Mutating an antibody Fv against a C_GCAxxG_C_C family protein

The target, a C_GCAxxG_C_C family protein from Bacillota, or possibly one domain of it: MNALCPDLGTRAYFYETEWIKMSIQEEAVRLHSDGCNCAQCVLCACSKYTGLEKEISLAIACGFGGGVRCGEICGAISGAVMAIGAAAKQNMNGGGMANVASLTKKTTGAFREKFASVRCLDLKRAGVPCDELIAFGAETAEKLIKEERGE

The starting Fv: VH: QVQLQQSGAELAKPGASVNLSCKASGYTSTMEFIHWVKQRPGQGLEWIGYINMHNGGTSYNQQFKDKATLTADKSSSTAYMQLSRLTYEDSSVYYCAREASTDYNYHDALDVWGTGTTVTVSS VL: DVLMTQIPLSLPVSLGDQASISCRSSQNLDNPDTFITLEWYLQKPGQSPKLLIYKISNRFSGVPDRFSGSGSGTDFTLKISRVEAEDLGVYYCFQLADRLGTFGSGTKLEIK

The predicted pose of the binder on its target:
């Protein structure tokens, strides 16, 4: 819980989770403006579901930017899938692999439905903004994690 | 087998506009780009630009940005190029070419080409 | 914008010779901040161009194994190990960086 302060510019920030509640999409996009790649943005934005330390999330997601550095699977998808996997392990007693595979297919399916491709190269060439992909990846991960948990 | 069918030869006067079409037939993929390429007689290939067949997004060579306008009709799998304010230097063969990805064999290259449309600008 | 310099402009050969065509880009294609594809096309007289090589070194379906592509950074090469009559025509390299494409100027492979 942050200390209570009046809002006096940049130092008056208090109760971020109580005064101004950023959506997971907004948090993911903010991380992009801070220099995180698409996969890092989505995975780190999902920290309340994954329980991963930010340093670990940044490290494991780093290589997935730029479509695994070769224009392949979109980094926002990779980040979402990593977040789902980490969150599902935390909630599952003895049975998680089948559910994660199903949730992964739902993730890639959602991207295909909305953007017509899952490939970073295709999406970049089609002119899809990175922040749109990041926001959708974070939103999709949160939705699927909540559904898995019955929330 | 995918084929690109281009519209027939065009004869136009200086200052006019022409519309060229490029229809994809056969198997289509989930993500397709149609590129347009100019070739003057005896000269090399000049890339004009592309259009994404799913969302209509375009990208142009800066030299052609005020010359060419790319549009698409995804219901008919047809891409169009309008050439405006024609000059004698626009007399050329214009090719369309496909770039597409599939789950199996995405080359990220211009793997299918039309046979070209000849545009002749004369008075 | 990426410029593609292609050399030589004309390459006279005898049938059976090895041929080597160079393409040099103004921008490093190994740059992790960009996704640049490098391709080779052949245009035979009176025909549309045809894809030979994609992603620097991969032969397109039906392209004979006497064609090989190589290179990295700014320098790329197409080699033909034994030139046949059907290989004659104009060769173009092509790259697509940041949604902008550029053809090389072309190399005419012709009989001495």
């Amino acid at each position: 819980m942050n200390a209570l302060c009046p809002d006096l510019g940049t130092r008056a920030y208090f109760y971020e989770t109580e005064w101004i509640k950023m959506s997971i999409q907004e948090e993911a996009v903010r991380l992009h403006s801070d220099g995180c790649n698409c996969a890092q943005c989505v995975l780190c934005a999902c920290s309340k579901y994954t329980g991963l330390e930010k340093e670990i999330s940044l490290a494991i997601a780093c290589g997935f930017g730029g479509g695994v550095r070769c224009g392949e699977i979109c980094g926002a998808i990779s980040g979402a899938v990593m977040a789902i996997g980490a969150a599902a392990k935390q909630n599952m007693n003895g049975g998680g692999m089948a559910n994660v595979a199903s949730l992964t297919k739902k993730t890639t399916g959602a991207f295909r439905e909305k953007f017509a491709s899952v490939r970073c190269l295709d999406l970049k060439r089609a002119g899809v903004p990175c922040d749109e992909l990041i926001a959708f990846g974070a939103e999709t991960a949160e939705k699927l994690i909540k559904e898995e948990r019955g929330e | 087998q995918v084929q690109l069918q281009q519209s027939g030869a065009e004869l136009a006067k200086p200052g006019a506009s022409v519309n060229l079409s490029c229809k994809a037939s056969g198997y289509t993929s989930t993500m397709e780009f149609i590129h347009w390429v100019k070739q003057r007689p005896g000269q090399g290939l000049e890339w004009i630009g592309y259009i994404n067949m799913h969302n209509g997004g375009t990208s142009y060579n800066q030299q052609f940005k005020d010359k060419a306008t790319l549009t698409a009709d995804k219901s008919s799998s047809t891409a169009y190029m309008q050439l405006s304010r024609l000059t004698y230097e626009d007399s050329s063969v214009y090719y369309c070419a496909r770039e597409a990805s599939t789950d199996y064999n995405y080359h990220d290259a211009l793997d299918v080409w039309g046979t070209g449309t000849t545009v002749t600008v004369s008075s | 914008d990426v410029l593609m310099t292609q050399i030589p402009l004309s390459l006279p050969v005898s049938l059976g010779d090895q041929a080597s065509i160079s393409c040099r880009s103004s921008q490093n294609l190994d740059n992790p901040d960009t996704f640049i594809t490098l391709e080779w096309y052949l245009q035979k007289p009176g025909q549309s161009p045809k894809l030979l090589i994609y992603k620097i070194s991969n032969r397109f379906s039906g392209v004979p194994d006497r064609f090989s592509g190589s290179g990295s950074g700014t320098d790329f090469t197409l080699k033909i190990s034994r030139v046949e009559a059907e290989d004659l025509g104009v060769y173009y390299c092509f790259q697509l960086a940041d949604r902008l494409g550029t053809f090389g100027s072309g190399t005419k492979l012709e009989i001495k």

The site comprises helical residues, including L121, D122, K124, R125 and A126, and loop residues, including G66, C70, G71, E72, A116, S117 and R119. It offers mostly positive side chains, some acidic ones and small nonpolar patches. Binder residues carry the prefix VH or VL, and unprefixed residues belong to the target. Numbering is sequential along each chain, not by an antibody scheme.

All structures and outcomes here are computed, not measured, and real binding may differ. Each round mutates the template, the best design so far, and is compared with it.

Round 1. With VH D108→W and VL R99→F, the predicted verdict on binding is far worse. In the template, VH D108 of CDR-H3 forms a salt bridge with R119 and lies against L121, while VL R99 of CDR-L3 rests on R125 and hydrogen-bonds to its backbone. Aromatic rings can reproduce neither polar interaction. The variant has no reliable docked position, so the cost cannot be assigned to either mutation. The template stands.

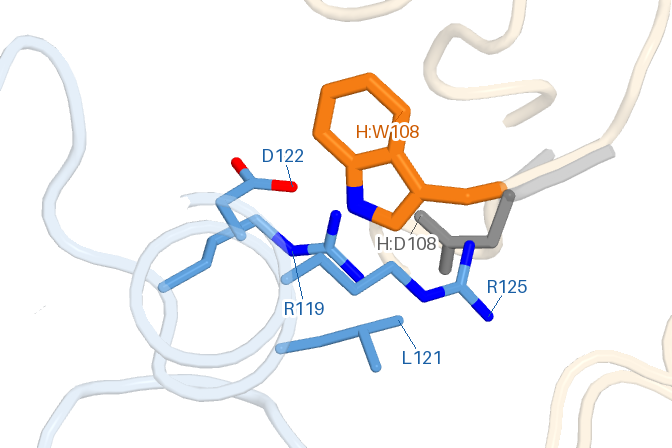
VH D108→W, laid onto the template's pose near R119, L121, D122 and R125, with the old side chain gray, the new one orange and target residues blue. Throughout, dashed lines are the polar contacts of just the one model drawn; the discussion ignores those that don't recur across predictions.

Round 2. The variant with VH S101→P and VL T37→Y is predicted to underperform the template badly. VH S101 in CDR-H3 hydrogen-bonds to D122, and VL T37 in CDR-L1 to R125. Proline removes a hydroxyl and constrains the loop, while tyrosine places its hydroxyl much farther out than threonine does. Either could explain why no dependable complex emerges, and neither is kept.

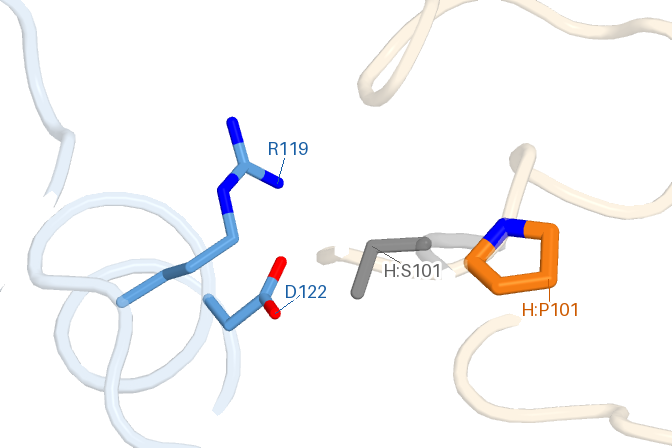
VH S101→P, laid onto the template's pose beside R119 and D122.

Round 3. Next come VH Y106→E and VL L96→Y, and modelled binding worsens sharply. The ring of VH Y106 in CDR-H3 lies against E72 and R119 and hydrogen-bonds to E72, while VL L96 in CDR-L3 touches R125. Glutamate might be repelled by E72, and tyrosine might crowd R125, but the variant's placement is too uncertain to tell. Both are dropped.

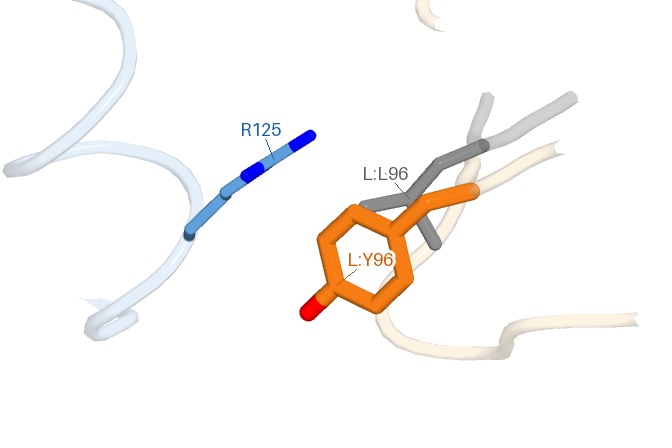
VL L96→Y beside R125.

Round 4. For VH N55→I with VH Y106→L, the interface is expected to bind worse. VH N55 in CDR-H2 hydrogen-bonds to the backbone of A126, whereas isoleucine only grazes A126 and V128. Leucine at VH 106 keeps no steady contact, and the bond from VL T37 to R125 also disappears. The nonpolar replacements seem to give up specific interactions without adding useful packing. The template is unchanged.

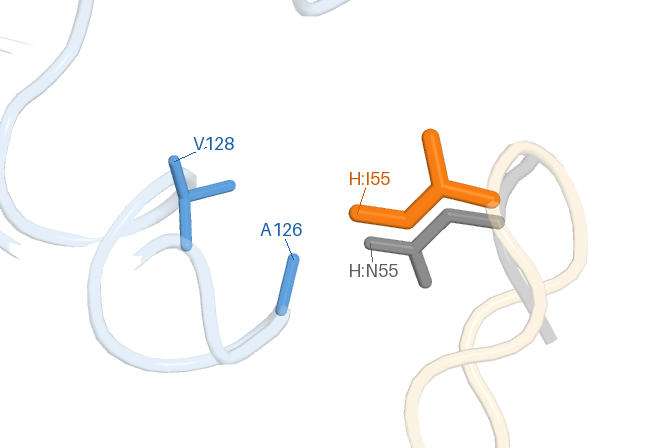
VH N55→I near A126 and V128.

Round 5. Together, VH N52→A and VH H107→L leave predicted binding about where it was. Alanine at VH 52 in CDR-H2 sits against A126 just as asparagine does, so the amide appears dispensable. VH 107 in CDR-H3 has no lasting target contact with either side chain. Elsewhere, VL R99 gains a hydrogen bond to the K124 backbone, while VL F35 leaves G66 and VL T37 releases R125. The pair is not adopted.

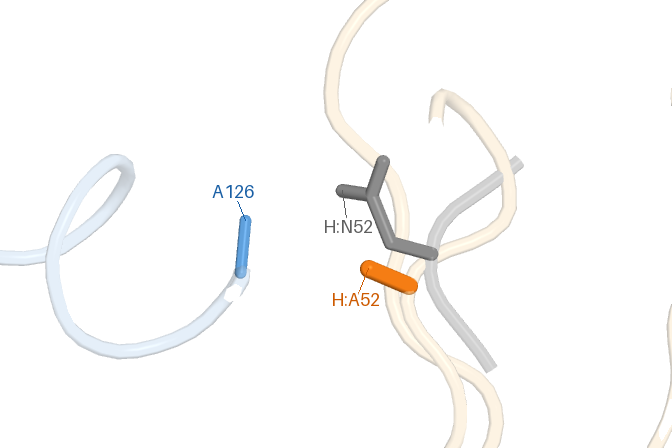
VH N52→A beside A126.

Round 6. For VH H54→L and VH E99→D, the computed verdict is a large loss of binding. VH H54 in CDR-H2 leans on A116, and VH E99 in CDR-H3 forms a salt bridge with R125. Aspartate keeps the charge but is one methylene shorter and may fail to reach the arginine. No trustworthy pose is available to test this idea, and the leucine may also contribute. Both are discarded.

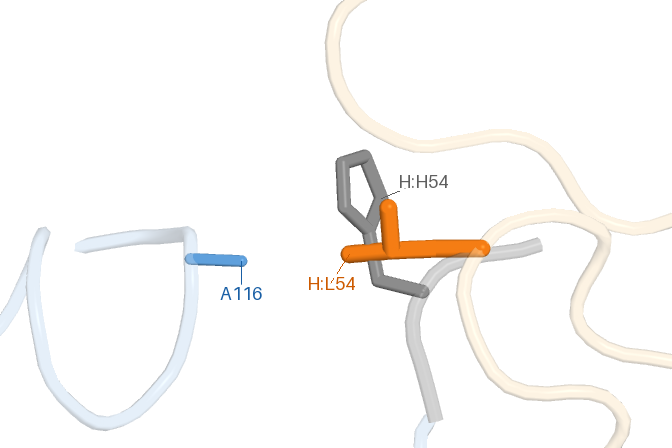
VH H54→L beside A116.

Round 7. Assessed together, VH T30→Y and VH D108→P fall far below the template in predicted binding. VH T30 in CDR-H1 only brushes A116, and tyrosine needs much more room. Proline at VH 108 removes the charge that pairs with R119 and restricts the backbone. The variant cannot be placed with confidence and is set aside. Its resemblance to round 1 suggests that the aspartate matters, although neither round changes it alone.

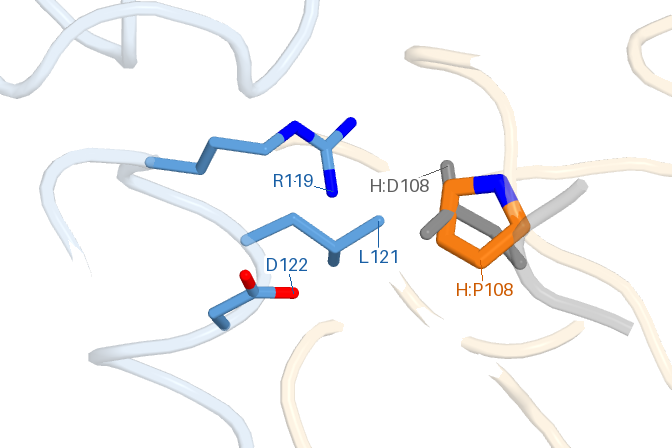
VH D108→P near R119, L121 and D122.

Round 8. When VH S101→E and VH D103→W enter CDR-H3, computed binding drops steeply. Glutamate puts a negative charge where serine hydrogen-bonds to the acidic D122. Tryptophan replaces an aspartate that lightly touches R112. No convincing pose results, and the template stays. Rounds 2 and 8 both remove the serine hydroxyl, which is consistent with a role for its bond to D122, though each includes another mutation.

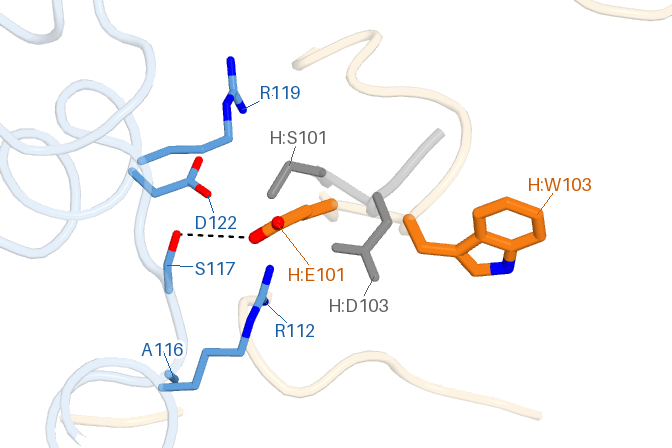
VH S101→E and VH D103→W with R112, A116, S117, R119 and D122.

Round 9. The variant with VH T102→N in CDR-H3 and VL N31→S in CDR-L1 is expected to bind less well. Neither original residue has a steady contact. Now VH N102 hydrogen-bonds to D122, and the backbones of VL S31 and VL P32 bond to R69. VL P32 also meets N37, and VL D33 bonds to H32. However, VH M31 and VH H54 lose A116, and VH F33 loses A126. The new bonds apparently do not repay the lost packing, and the variant is dropped.

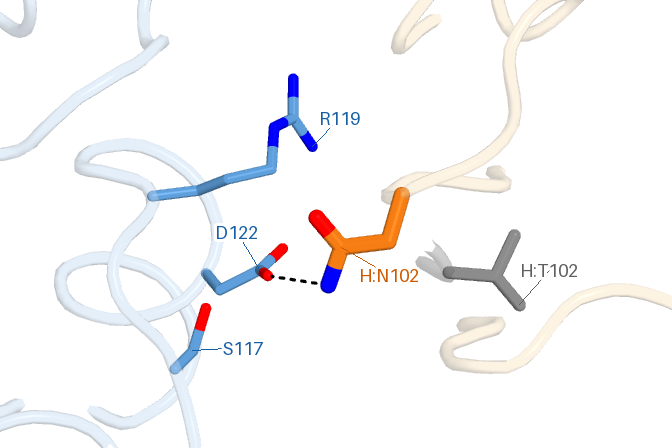
VH T102→N near S117, R119 and D122.

Round 10. Introducing VH Y50→A and VL L96→F pushes predicted binding far downward. Both positions contact R125, and VH Y50 in CDR-H2 also hydrogen-bonds to its backbone. Alanine removes both ring and hydroxyl, while phenylalanine adds rigid bulk at VL 96. The surroundings of R125 are probably disrupted, but the complex is too poorly defined to show how. Neither mutation is retained.

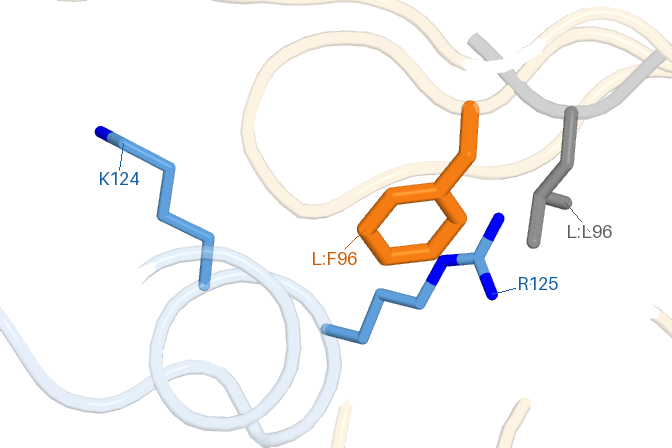
VL L96→F near K124 and R125.

Round 11. For VL L96→R alone, the predicted verdict is improved binding. Leucine's packing on R125 gives way to a nearby positive charge, which should be unfavorable, so the local contact does not explain the gain. The benefit may be indirect: the VL D33 backbone now bonds to K124, and VL D98 and VL R99 settle against that lysine, although VL T37 loses R125. A flexible arginine may fit where the rings of rounds 3 and 10 might not. This variant becomes the template.

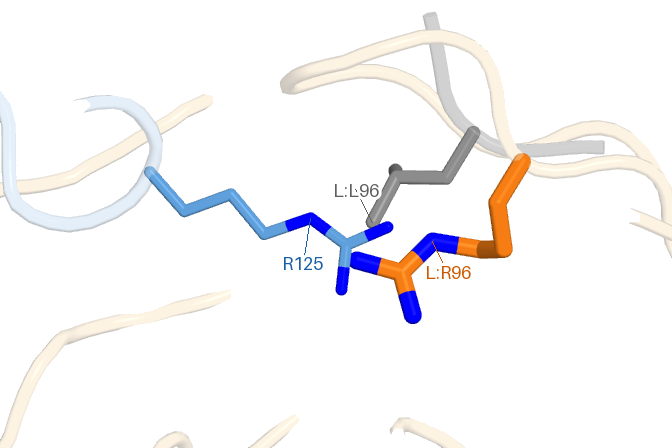
VL L96→R beside R125.

Round 12. With VH N52→A and VL D98→T, the binder is predicted to outperform the new template. Alanine again keeps contact with A126. Threonine in CDR-L3 gives up the salt bridge to K124 but preserves the packing on it and a main-chain hydrogen bond to R125. VL R96 now lies against R125, the VL A97 backbone bonds to R125, and VL R99 trades packing on K124 for a bond to its backbone. VL D33 loses its bond to K124. A better-seated CDR-L3 may be responsible, though neither mutation is tested alone. Both are carried forward.

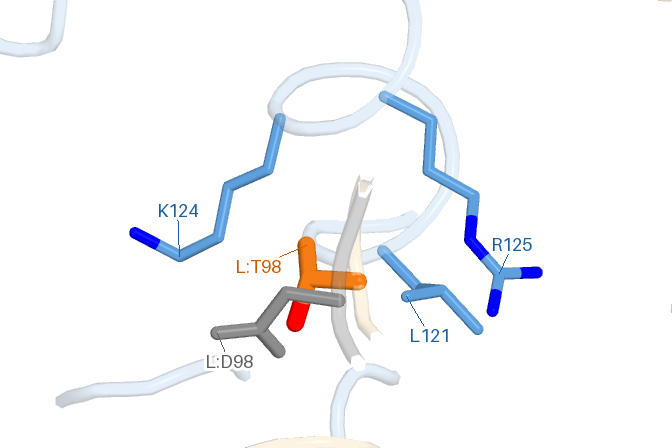
VL D98→T with L121, K124 and R125.

Round 13. Under VH Y106→F and VL F35→I, modelled binding holds roughly level. Phenylalanine at VH 106 keeps R119 but loses E72. In CDR-L1, VL F35 spans G66, C70, G71, L121 and K124, whereas isoleucine reaches only C70 and G71. VH M31 also slips off S117. The contacts do not explain why these losses cost so little, but alongside rounds 3 and 4 the result suggests that the ring at VH 106 matters more than its hydroxyl. The template stands.

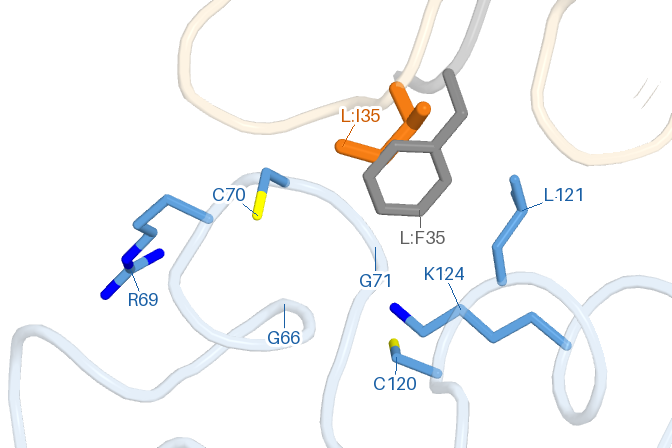
VL F35→I among G66, C70, G71, L121 and K124.

Round 14. With VH H107→L by itself, the interface is expected to bind much as before. Neither histidine nor leucine steadily touches the target, which probably accounts for the tolerance. VH D108 gains a salt bridge with R125 and VH H54 loses contact with F115, to no clear net effect. The mutation is not kept.

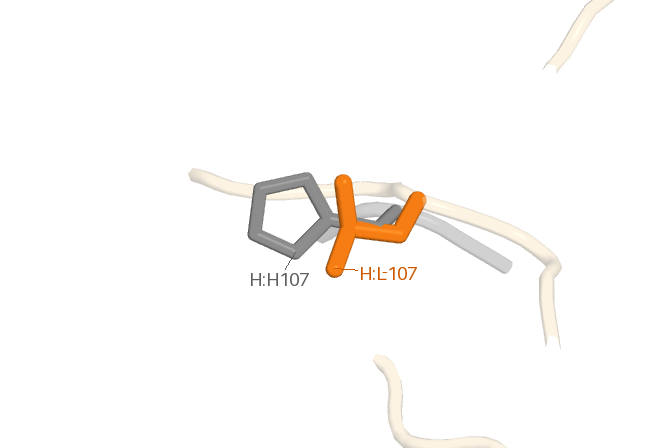
VH H107→L, with no target residue close enough to be drawn.

Round 15. Combining VH H54→P and VL N31→D moves predicted binding upward. In this template, VH H54 touches F115 and A116 and hydrogen-bonds to the K114 backbone, whereas proline keeps only A116. VL 31 has no steady contact before or after, so the contacts do not account for the improvement. Proline may stiffen CDR-H2, or aspartate may suit the generally positive site. Both are adopted.

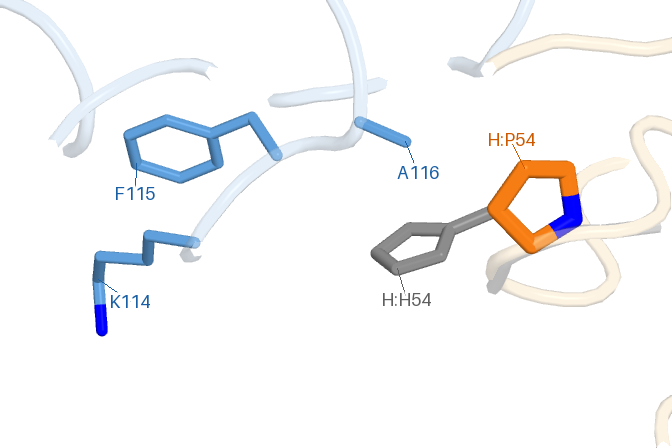
VH H54→P near K114, F115 and A116.

The best design overall carries VH N52→A and VH H54→P with VL N31→D, VL L96→R and VL D98→T. It is predicted to bind far better than the starting Fv, with a confidently modelled interface.

Its sequence: VH: QVQLQQSGAELAKPGASVNLSCKASGYTSTMEFIHWVKQRPGQGLEWIGYIAMPNGGTSYNQQFKDKATLTADKSSSTAYMQLSRLTYEDSSVYYCAREASTDYNYHDALDVWGTGTTVTVSS VL: DVLMTQIPLSLPVSLGDQASISCRSSQNLDDPDTFITLEWYLQKPGQSPKLLIYKISNRFSGVPDRFSGSGSGTDFTLKISRVEAEDLGVYYCFQRATRLGTFGSGTKLEIK

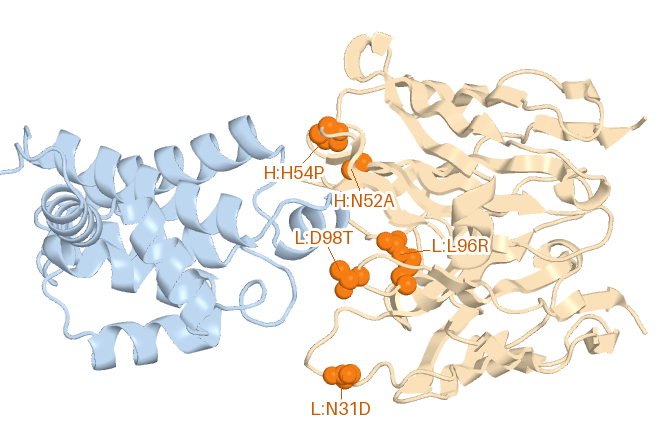
The final complex, with the target pale blue, the binder pale orange and side chains that differ from the start as orange spheres.

The predictions favor a binder built around R125, with aromatic packing from VH F33 and VH Y50, a full-length glutamate at VH 99, and hydrogen bonds from the CDR-L3 main chain. In that loop they favor arginine over leucine at VL 96, retain VL R99 for bonds to the target backbone, and accept neutral threonine at VL 98 against K124.

Around this center, the favored design sets acidic VH D108 against R119 and VH D103 against R112. Small polar side chains supply hydrogen bonds: VH S101 to D122, VH N55 to the A126 backbone and VH T30 to the A116 backbone. VH M31 and the compact VH A52 and VH P54 cover A116 and A126. A ring at VH 106 lies on R119, and a hydrophobic residue at VL 35 covers C70 and G71.

The predictions argue against shortening VH E99, removing the acid at VH 108 or the ring at VH 50, placing negative charge at VH 101, putting aromatics at VL 96, or trading the packing on A116 and A126 for peripheral hydrogen bonds. These cautions all come from paired mutations, so they are firmer for the combinations than for any single residue.